# Nanobody mutants against a Sphingobacterium nuclear transport factor 2 family protein

Target: MRTTLKTIAAALIMVTSLSSFASEKANPLKDVKSDMVIGSYVDAVTVGSIDLNKFLFADDFQYSNVNNNDRVGKKEYIKFLKANKGNKYDCKSSYEVLSQDGKVCVAKATMAFDNFTRVDYITLNQGKDGWKVSKVETTYP

Starting nanobody (numbered sequentially, like the target): QVQLQESGGGLVQAGGSLRLSCAASGNIDSIYWMGWYRQAPGKEREFVAAISRTGIPLYADSVKGRFTISRDNAKNTVYLQMNSLKPEDTAVYYCASIFEDYWGQGTQVTVSS

In silico complex, binder last:
Amino acid sequence: MRTTLKTIAAALIMVTSLSSFASEKANPLKDVKSDMVIGSYVDAVTVGSIDLNKFLFADDFQYSNVNNNDRVGKKEYIKFLKANKGNKYDCKSSYEVLSQDGKVCVAKATMAFDNFTRVDYITLNQGKDGWKVSKVETTYP
Amino acid sequence: QVQLQESGGGLVQAGGSLRLSCAASGNIDSIYWMGWYRQAPGKEREFVAAISRTGIPLYADSVKGRFTISRDNAKNTVYLQMNSLKPEDTAVYYCASIFEDYWGQGTQVTVSS
């Protein structure tokens, strides 16, 4: 079984060049559309830690909150997501692609909670290992 | 382990509607994106629709505007509402977890002209 484009026959396999005996820990987001990466990011923010977090973010990822100048990198942001896990399935979430130009995608994700709304402006870049989130700028309008 | 069970397939006339259900059981907290694939005789299995755990949908171009995917997390069930059905929608429809590679057994949808 496998990555996103499932055909009749294929069980999962495998990026296997002969030089690689890595487990099934290959990046499951490698071949998916940017939309699925955006949605997986929204899941990570709203329900907390998920197994995909380590594949969502570029190594040079930067987070900022424009309301209070928080600036953090990938490892610290993932820790923050883990620390804030909880049942927030009731937020109303949506996204809009603001631009896509080749290997860069900018999206606006809106997460409406009972008494506030979080808006994340998300920059994604497509590299050899698929689409990854490289920047998030959070506002609370 | 996760088990996925489809229901709701059947025979319907063109222009009609049908609603598929996929109930998930087992260790479902590890599943985020769920969706539907379909396979017509002699053709490759193709993506139809998926929905994130928080309700963000994704559709294949061929079904956009006619099919609606939804998710009831309290019942651990994903639904595919299929409207304005066409004979080319005839296929076995499979529920799947997109990243975790769990699959249902499939349900037949047949659209007569």
């Amino acid at each position: 079984m496998r990555t996103t484009l499932k055909t009749i026959a294929a069980a999962l396999i495998m990026v296997t060049s002969l030089s690689s005996f890595a487990s099934e820990k290959a990046n499951p987001l490698k071949d998916v559309k940017s939309d699925m990466v955006i949605g997986s990011y929204v899941d990570a923010v709203t329900v907390g830690s998920i197994d995909l977090n380590k594949f969502l973010f570029a190594d040079d990822f930067q987070y900022s909150n424009v309301n209070n100048n928080d600036r953090v990198g990938k490892k610290e942001y993932i820790k923050f997501l883990k620390a804030n896990k909880g049942n927030k399935y009731d937020c109303k979430s949506s996204y809009e692609v603001l631009s896509q130009d080749g290997k860069v995608c900018v999206a606006k994700a809106t997460m409406a909670f009972d008494n506030f709304t979080r808006v994340d402006y998300i920059t994604l870049n497509q590299g050899k290992d698929g689409w990854k989130v490289s920047k998030v700028e959070t506002t609370y309008p | 382990q996760v088990q996925l069970q489809e229901s709701g397939g059947g025979l319907v006339q063109a222009g009609g509607s049908l609603r598929l259900s996929c109930a998930a059981s087992g260790n479902i907290d590890s599943i985020y994106w769920m969706g539907w694939y379909r396979q017509a005789p002699g053709k490759e299995r193709e993506f139809v629709a998926a929905i994130s755990r928080t309700g963000i949908p994704l559709y294949a171009d061929s079904v956009k505007g006619r099919f609606t995917i939804s998710r009831d997390n309290a019942k651990n069930t994903v639904y595919l509402q299929m409207n304005s059905l066409k004979p080319e929608d005839t296929a076995v429809y499979y529920c799947a977890s997109i990243f975790e590679d769990y699959w249902g057994q499939g349900t037949q949808v047949t659209v007569s002209s």

All structures and binding effects here, however plausible, are computed rather than measured.

## 1. p.Tyr32Asn/p.Phe99Tyr

In the starting design, the first reference, CDR1 Tyr32 grazes target Asp43, Ser49 and Ile50, while CDR3 Phe99 rests against target Leu29, Val32, Met36 and Leu52. The mutant is predicted to perform worse than the reference. It has no reliable pose, so neither mutation can be singled out.

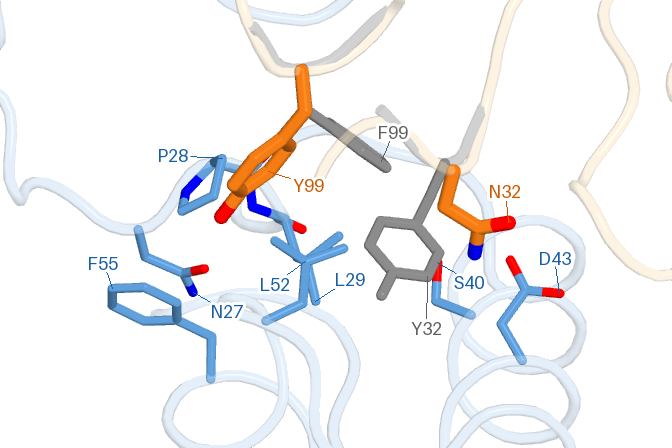
p.Phe99Tyr and p.Tyr32Asn overlaid on the reference pose near target Leu29, Asp43 and Leu52, with old side chains gray, new ones orange and target residues blue. Here and below, any dashes link polar atoms that lie close in one sampled model; the text follows the consensus of the predictions, so the two can differ.

## 2. p.Tyr32Leu/p.Thr54Ile

Binder Tyr32 makes only glancing contact, whereas CDR2 Thr54 hydrogen-bonds to target Asp43 through both backbone and side chain. Should the binder carry these mutations, its predicted affinity falls. Its placement is uncertain, but isoleucine lacks a hydroxyl for the carboxylate, a plausible cost.

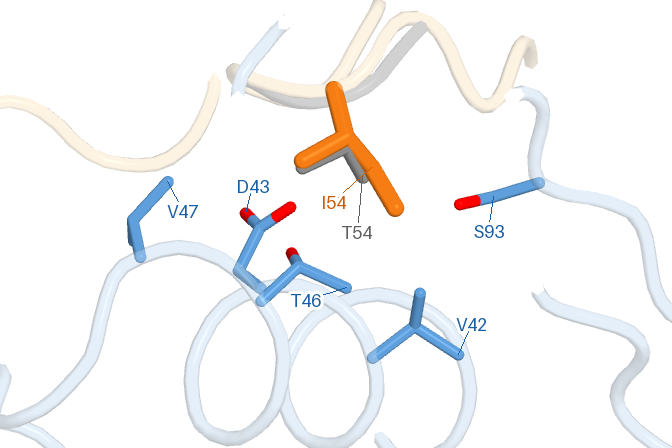
p.Thr54Ile overlaid on the reference pose beside target Asp43 and Thr46.

## 3. p.Trp33Asn/p.Leu58Tyr

CDR1 Trp33 covers target Met36 and Gly39 and hydrogen-bonds to Ser40; CDR2 Leu58 brushes target Asp35 and Met36. With this pair, the binder is expected to bind less tightly. No dependable complex emerges. Asparagine may be too small to cover the helix surface that glycine leaves open.

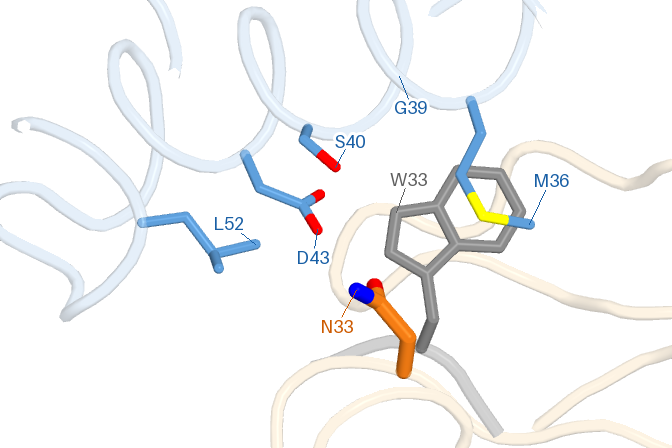
p.Trp33Asn overlaid on the reference pose near target Met36, Gly39 and Ser40.

## 4. p.Tyr32Thr/p.Thr54Leu/p.Asp101Gly

Alongside binder Tyr32 and the Asp43-bonding Thr54, this mutant changes CDR3 Asp101, which lightly touches target Arg2 and Lys6. Its computed performance is worse than the reference's. The pose is unresolved, though losing the hydroxyl at binder position 54 is again a suspect.

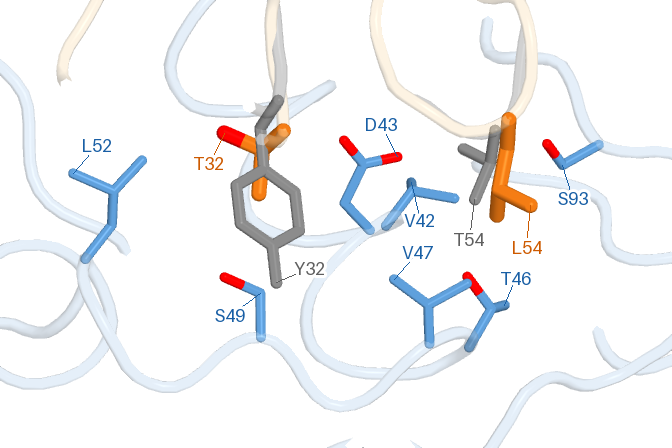
p.Thr54Leu and p.Tyr32Thr with target Asp43, Thr46 and Ser49.

## 5. p.Tyr32His/p.Ile56Val

Binder Tyr32 skims the target, while CDR2 Ile56 lies against target Gly39, Val42 and Tyr95. With these substitutions, predicted affinity drops. No trustworthy pose explains why, although the shorter valine may underfill the space between the target's helix and strand.

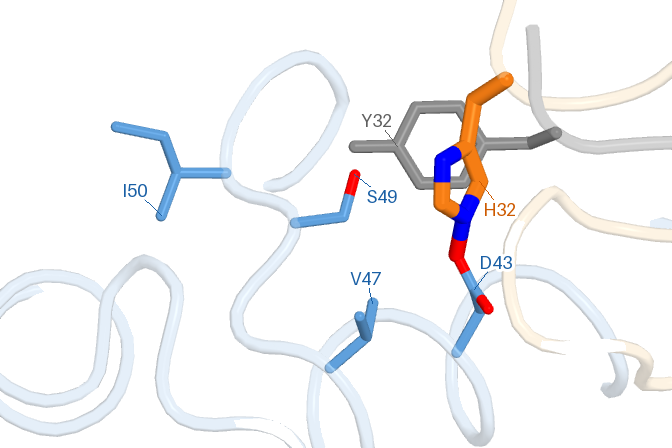
p.Tyr32His near target Asp43, Ser49 and Ile50.

## 6. p.Arg53Ala/p.Phe99Trp

CDR2 Arg53 bonds to target Asp43 through its backbone and both touches and hydrogen-bonds to target Tyr89. Binder Phe99 occupies the nonpolar patch around target Leu29. The mutant is expected to bind less tightly, and it cannot be placed with confidence. Alanine gives up most of a contacting side chain, and tryptophan may be too bulky for the patch.

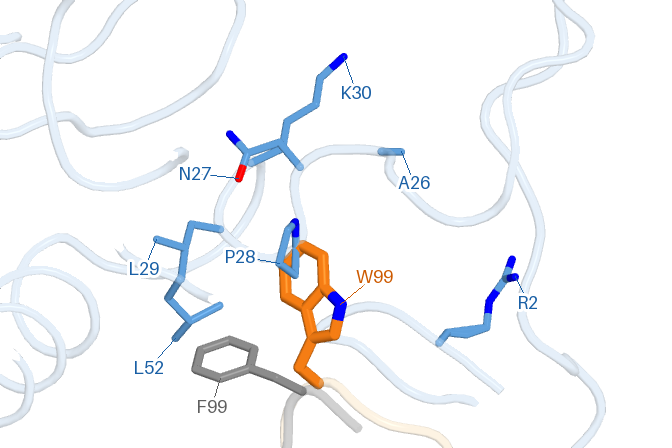
p.Phe99Trp overlaid on the reference pose near target Pro28, Leu29 and Leu52.

## 7. p.Thr54Arg/p.Ile56Val/p.Ile98Asp

Binder Thr54 holds target Asp43, binder Ile56 meets target Val42 and Tyr95, and CDR3 Ile98 leans on target Met36. The mutant is predicted to fare worse than the reference. Its pose is unreliable. Arginine could in principle pair with Asp43, but may be too long here, and aspartate is a poor partner for methionine.

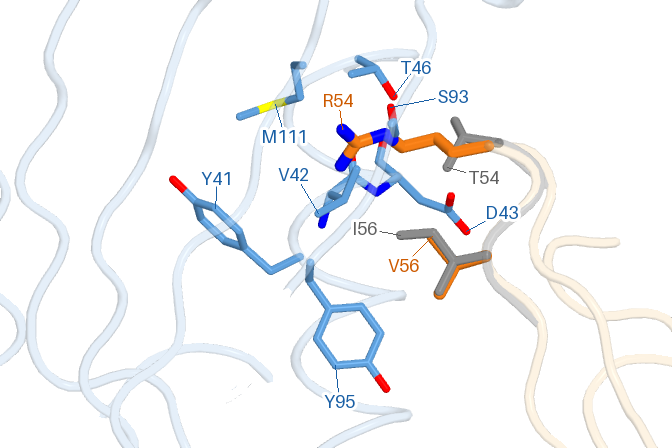
p.Thr54Arg and p.Ile56Val overlaid on the reference pose near target Val42, Asp43 and Tyr95.

## 8. p.Ile28Thr/p.Ile56Leu/p.Phe99Glu

CDR1 Ile28 has no stable target contact, while binder Ile56 and Phe99 both make nonpolar ones. Should the binder carry all three mutations, its computed affinity declines. No clear pose forms. Placing glutamate's charge among the target's leucines seems the likeliest penalty.

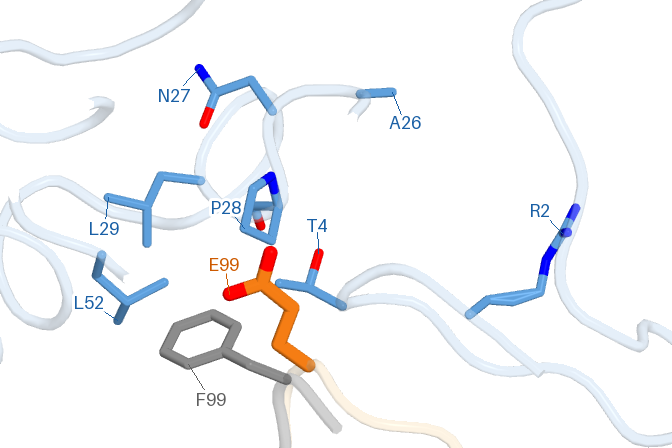
p.Phe99Glu overlaid on the reference pose near target Pro28, Leu29 and Leu52.

## 9. p.Leu58Phe/p.Phe99Asp/p.Asp101Glu

Binder Leu58 and Asp101 touch the target only lightly, whereas Phe99 contacts Leu29, Val32, Met36 and Leu52 on the target. Weaker binding is expected, and the complex is again poorly defined. As in mutant 8, an acid replaces the ring at binder position 99, probably a mismatch for that greasy surface.

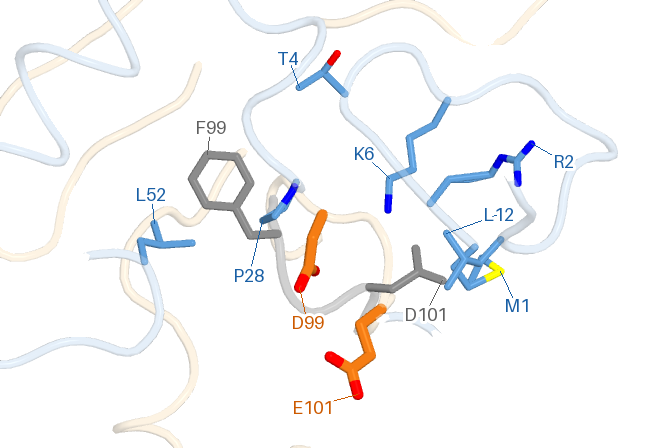
p.Phe99Asp and p.Asp101Glu overlaid on the reference pose near target Arg2, Lys6 and Leu52.

## 10. p.Tyr32Leu/p.Trp33Tyr/p.Arg53Tyr

Binder Tyr32 grazes target Ser49, Trp33 covers target Met36 and Gly39 while bonding to Ser40, and Arg53 engages target Asp43 and Tyr89. This mutant is predicted to perform better and becomes the reference.

The pose shifts. Binder Leu32 now meets target Val47 and Ser49, and Tyr33 still covers Met36 and Gly39, without the Ser40 bond. Binder Tyr53 keeps the backbone bond to Asp43 but trades Tyr89 for target Val47 and Lys88. Framework Phe47 also reaches target Met36. Added nonpolar contact around target Val47 may explain the gain, though no mutation is isolated.

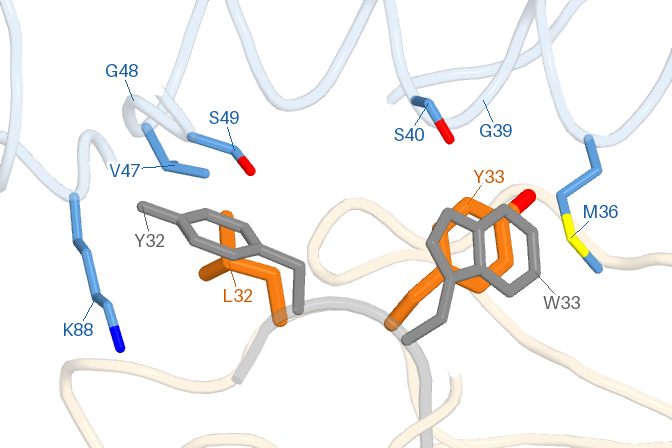
p.Trp33Tyr and p.Tyr32Leu with target Met36, Gly39, Val47 and Ser49.

## 11. p.Ser30Met/p.Phe99Tyr

CDR1 Ser30 has no lasting target contact, and binder Phe99 now sits against target Pro28, Leu29, Met36 and Leu52. With both mutations, predicted affinity rises sharply, making this the new reference.

The pose moves again. Binder Met30 reaches target Val47, while Leu32 leaves it for target Leu52. Binder Tyr99 drops Pro28, retains the other contacts and hydrogen-bonds to target Ser40. Binder Phe47 and Ser52 lose target Met36 and Gly39, respectively. The new packing and hydrogen bond probably outweigh these losses. Since p.Phe99Tyr also appears in mutant 1, any benefit seems to depend on the surrounding residues.

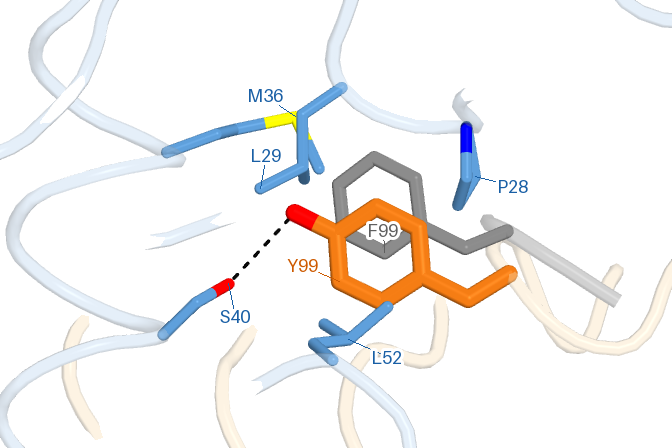
p.Phe99Tyr, with the old binder overlaid on the new pose, near target Leu29, Met36, Ser40 and Leu52.

## 12. p.Thr54Ser/p.Ile56Leu

Binder Thr54 bonds twice to target Asp43, and Ile56 now contacts target Val42, Ser93 and Tyr95. The mutant is expected to bind more tightly and takes over as the reference.

Binder Ser54 preserves both bonds and adds one to target Thr46, while Leu56 extends its contacts to target Ser94. Binder Leu32 gains target Asp43, and Ser52 regains Gly39. Shedding a methyl group while keeping the hydroxyl may let CDR2 sit closer. Leucine's apparent fit also suggests it was not the main problem in mutant 8.

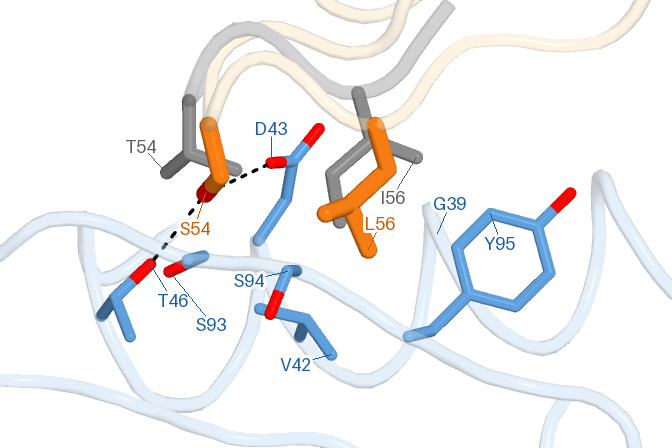
p.Ile56Leu and p.Thr54Ser with target Asp43, Thr46, Ser94 and Tyr95.

## 13. p.Met30Phe/p.Ser52Leu/p.Leu58Ile

Binder Met30 touches target Val47, CDR2 Ser52 sits against target Gly39, and binder Leu58 now rests on target Asp35 and Met36. The mutant is predicted to perform far worse than the reference. No credible pose remains. Leucine may not fit where serine approaches the helix so closely, but the other mutations could contribute.

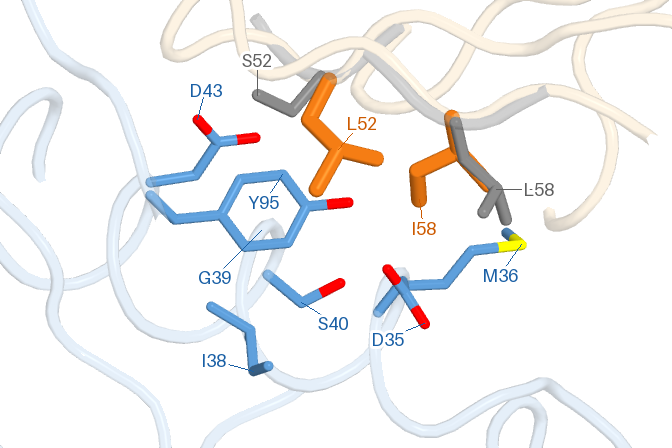
p.Leu58Ile and p.Ser52Leu overlaid on the reference pose near target Asp35, Met36 and Gly39.

## 14. p.Pro57Glu/p.Leu58Glu

The backbone of CDR2 Pro57 hydrogen-bonds to target Tyr95, and binder Leu58 lies on target Asp35 and Met36. With two glutamates here, computed affinity falls steeply.

Binder Glu57 loses the bond and only grazes Tyr95. Glu58 keeps leucine's contacts and forms a salt bridge with target Lys33, but lies close to the like-charged Asp35. Binder Ala50 gains contact with Met36. Repulsion and the loss of proline's rigidity and bond probably outweigh the additions.

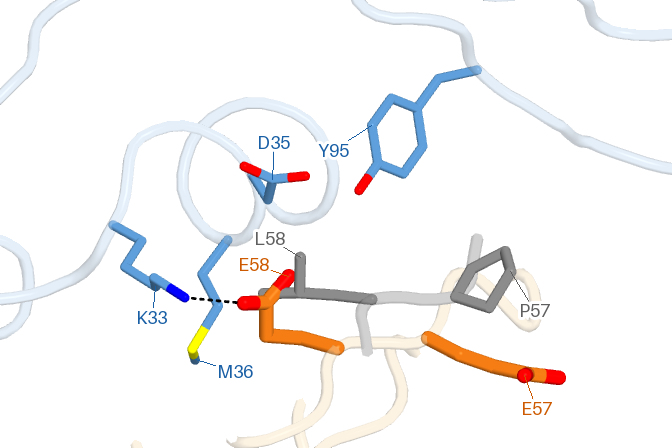
p.Leu58Glu and p.Pro57Glu with target Lys33, Asp35, Met36 and Tyr95.

## 15. p.Met30Arg/p.Ser54Arg

Binder Met30 contacts target Val47, and Ser54 hydrogen-bonds to target Asp43 and Thr46. With arginine at both positions, the binder is expected to bind much less tightly.

Binder Arg30 still touches Val47. Arg54 keeps the backbone bond to Asp43, bonds to target Thr46 and the Tyr89 backbone, and lies against target Thr46, Val47 and Cys91. However, the side-chain bond to Asp43 disappears, as does binder Leu32's contact with it. The contacts alone do not explain so large a drop; crowding two positive charges around a valine may be costly.

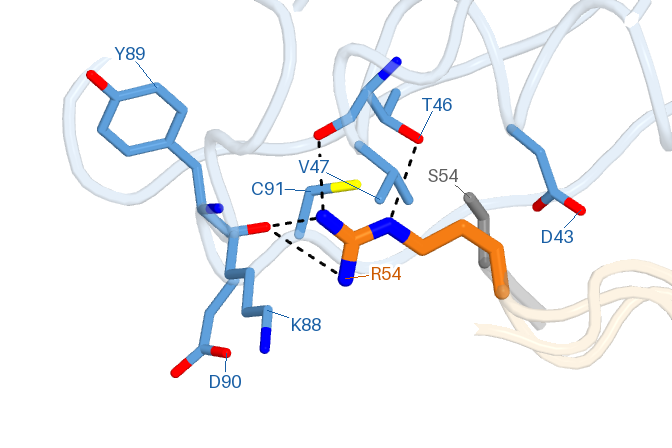
p.Ser54Arg with target Asp43, Thr46, Val47, Tyr89 and Cys91.

## What the predictions favor

Mutant 12 is the best design overall, with a confidently modelled interface and far better predicted binding than the start. It carries p.Ser30Met/p.Tyr32Leu/p.Trp33Tyr/p.Arg53Tyr/p.Thr54Ser/p.Ile56Leu/p.Phe99Tyr.

Final sequence: QVQLQESGGGLVQAGGSLRLSCAASGNIDMILYMGWYRQAPGKEREFVAAISYSGLPLYADSVKGRFTISRDNAKNTVYLQMNSLKPEDTAVYYCASIYEDYWGQGTQVTVSS

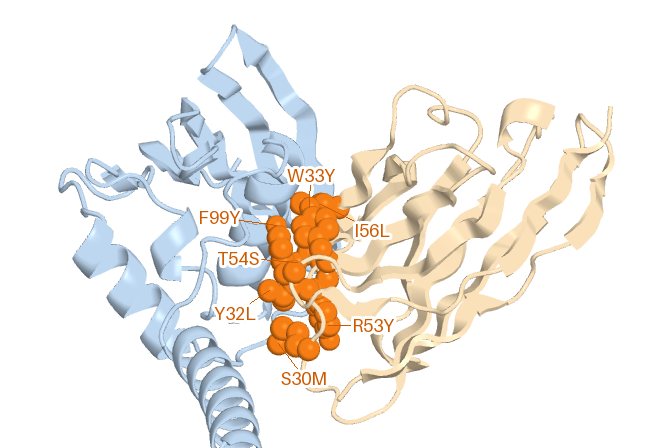
The final complex, with the target pale blue, the binder pale orange and side chains that differ from the start as orange spheres.

The interface centres on the target's helical surface from Asp35 to Val47. At target Asp43, the predictions favor backbone bonds from binder positions 53 and 54, plus a small hydroxyl side chain at 54. They favor tyrosine at binder 33, covering target Met36 and Gly39 and bonding to the Asp35 backbone, and at binder 99, combining nonpolar contact with a bond to target Ser40.

Around this core, binder Met30 and Tyr53 cover target Val47, Leu32 meets target Leu52, and Leu58 and Ile98 flank target Met36. Binder Leu56 and Pro57 engage the target strand at Tyr95, and position 52 stays small opposite target Gly39.

Although every mutation was tested in combination, the predictions argue against acids at binder positions 57, 58, 98 and 99, bulk at 52, loss of the ring at 33, and arginine or nonpolar side chains at 54.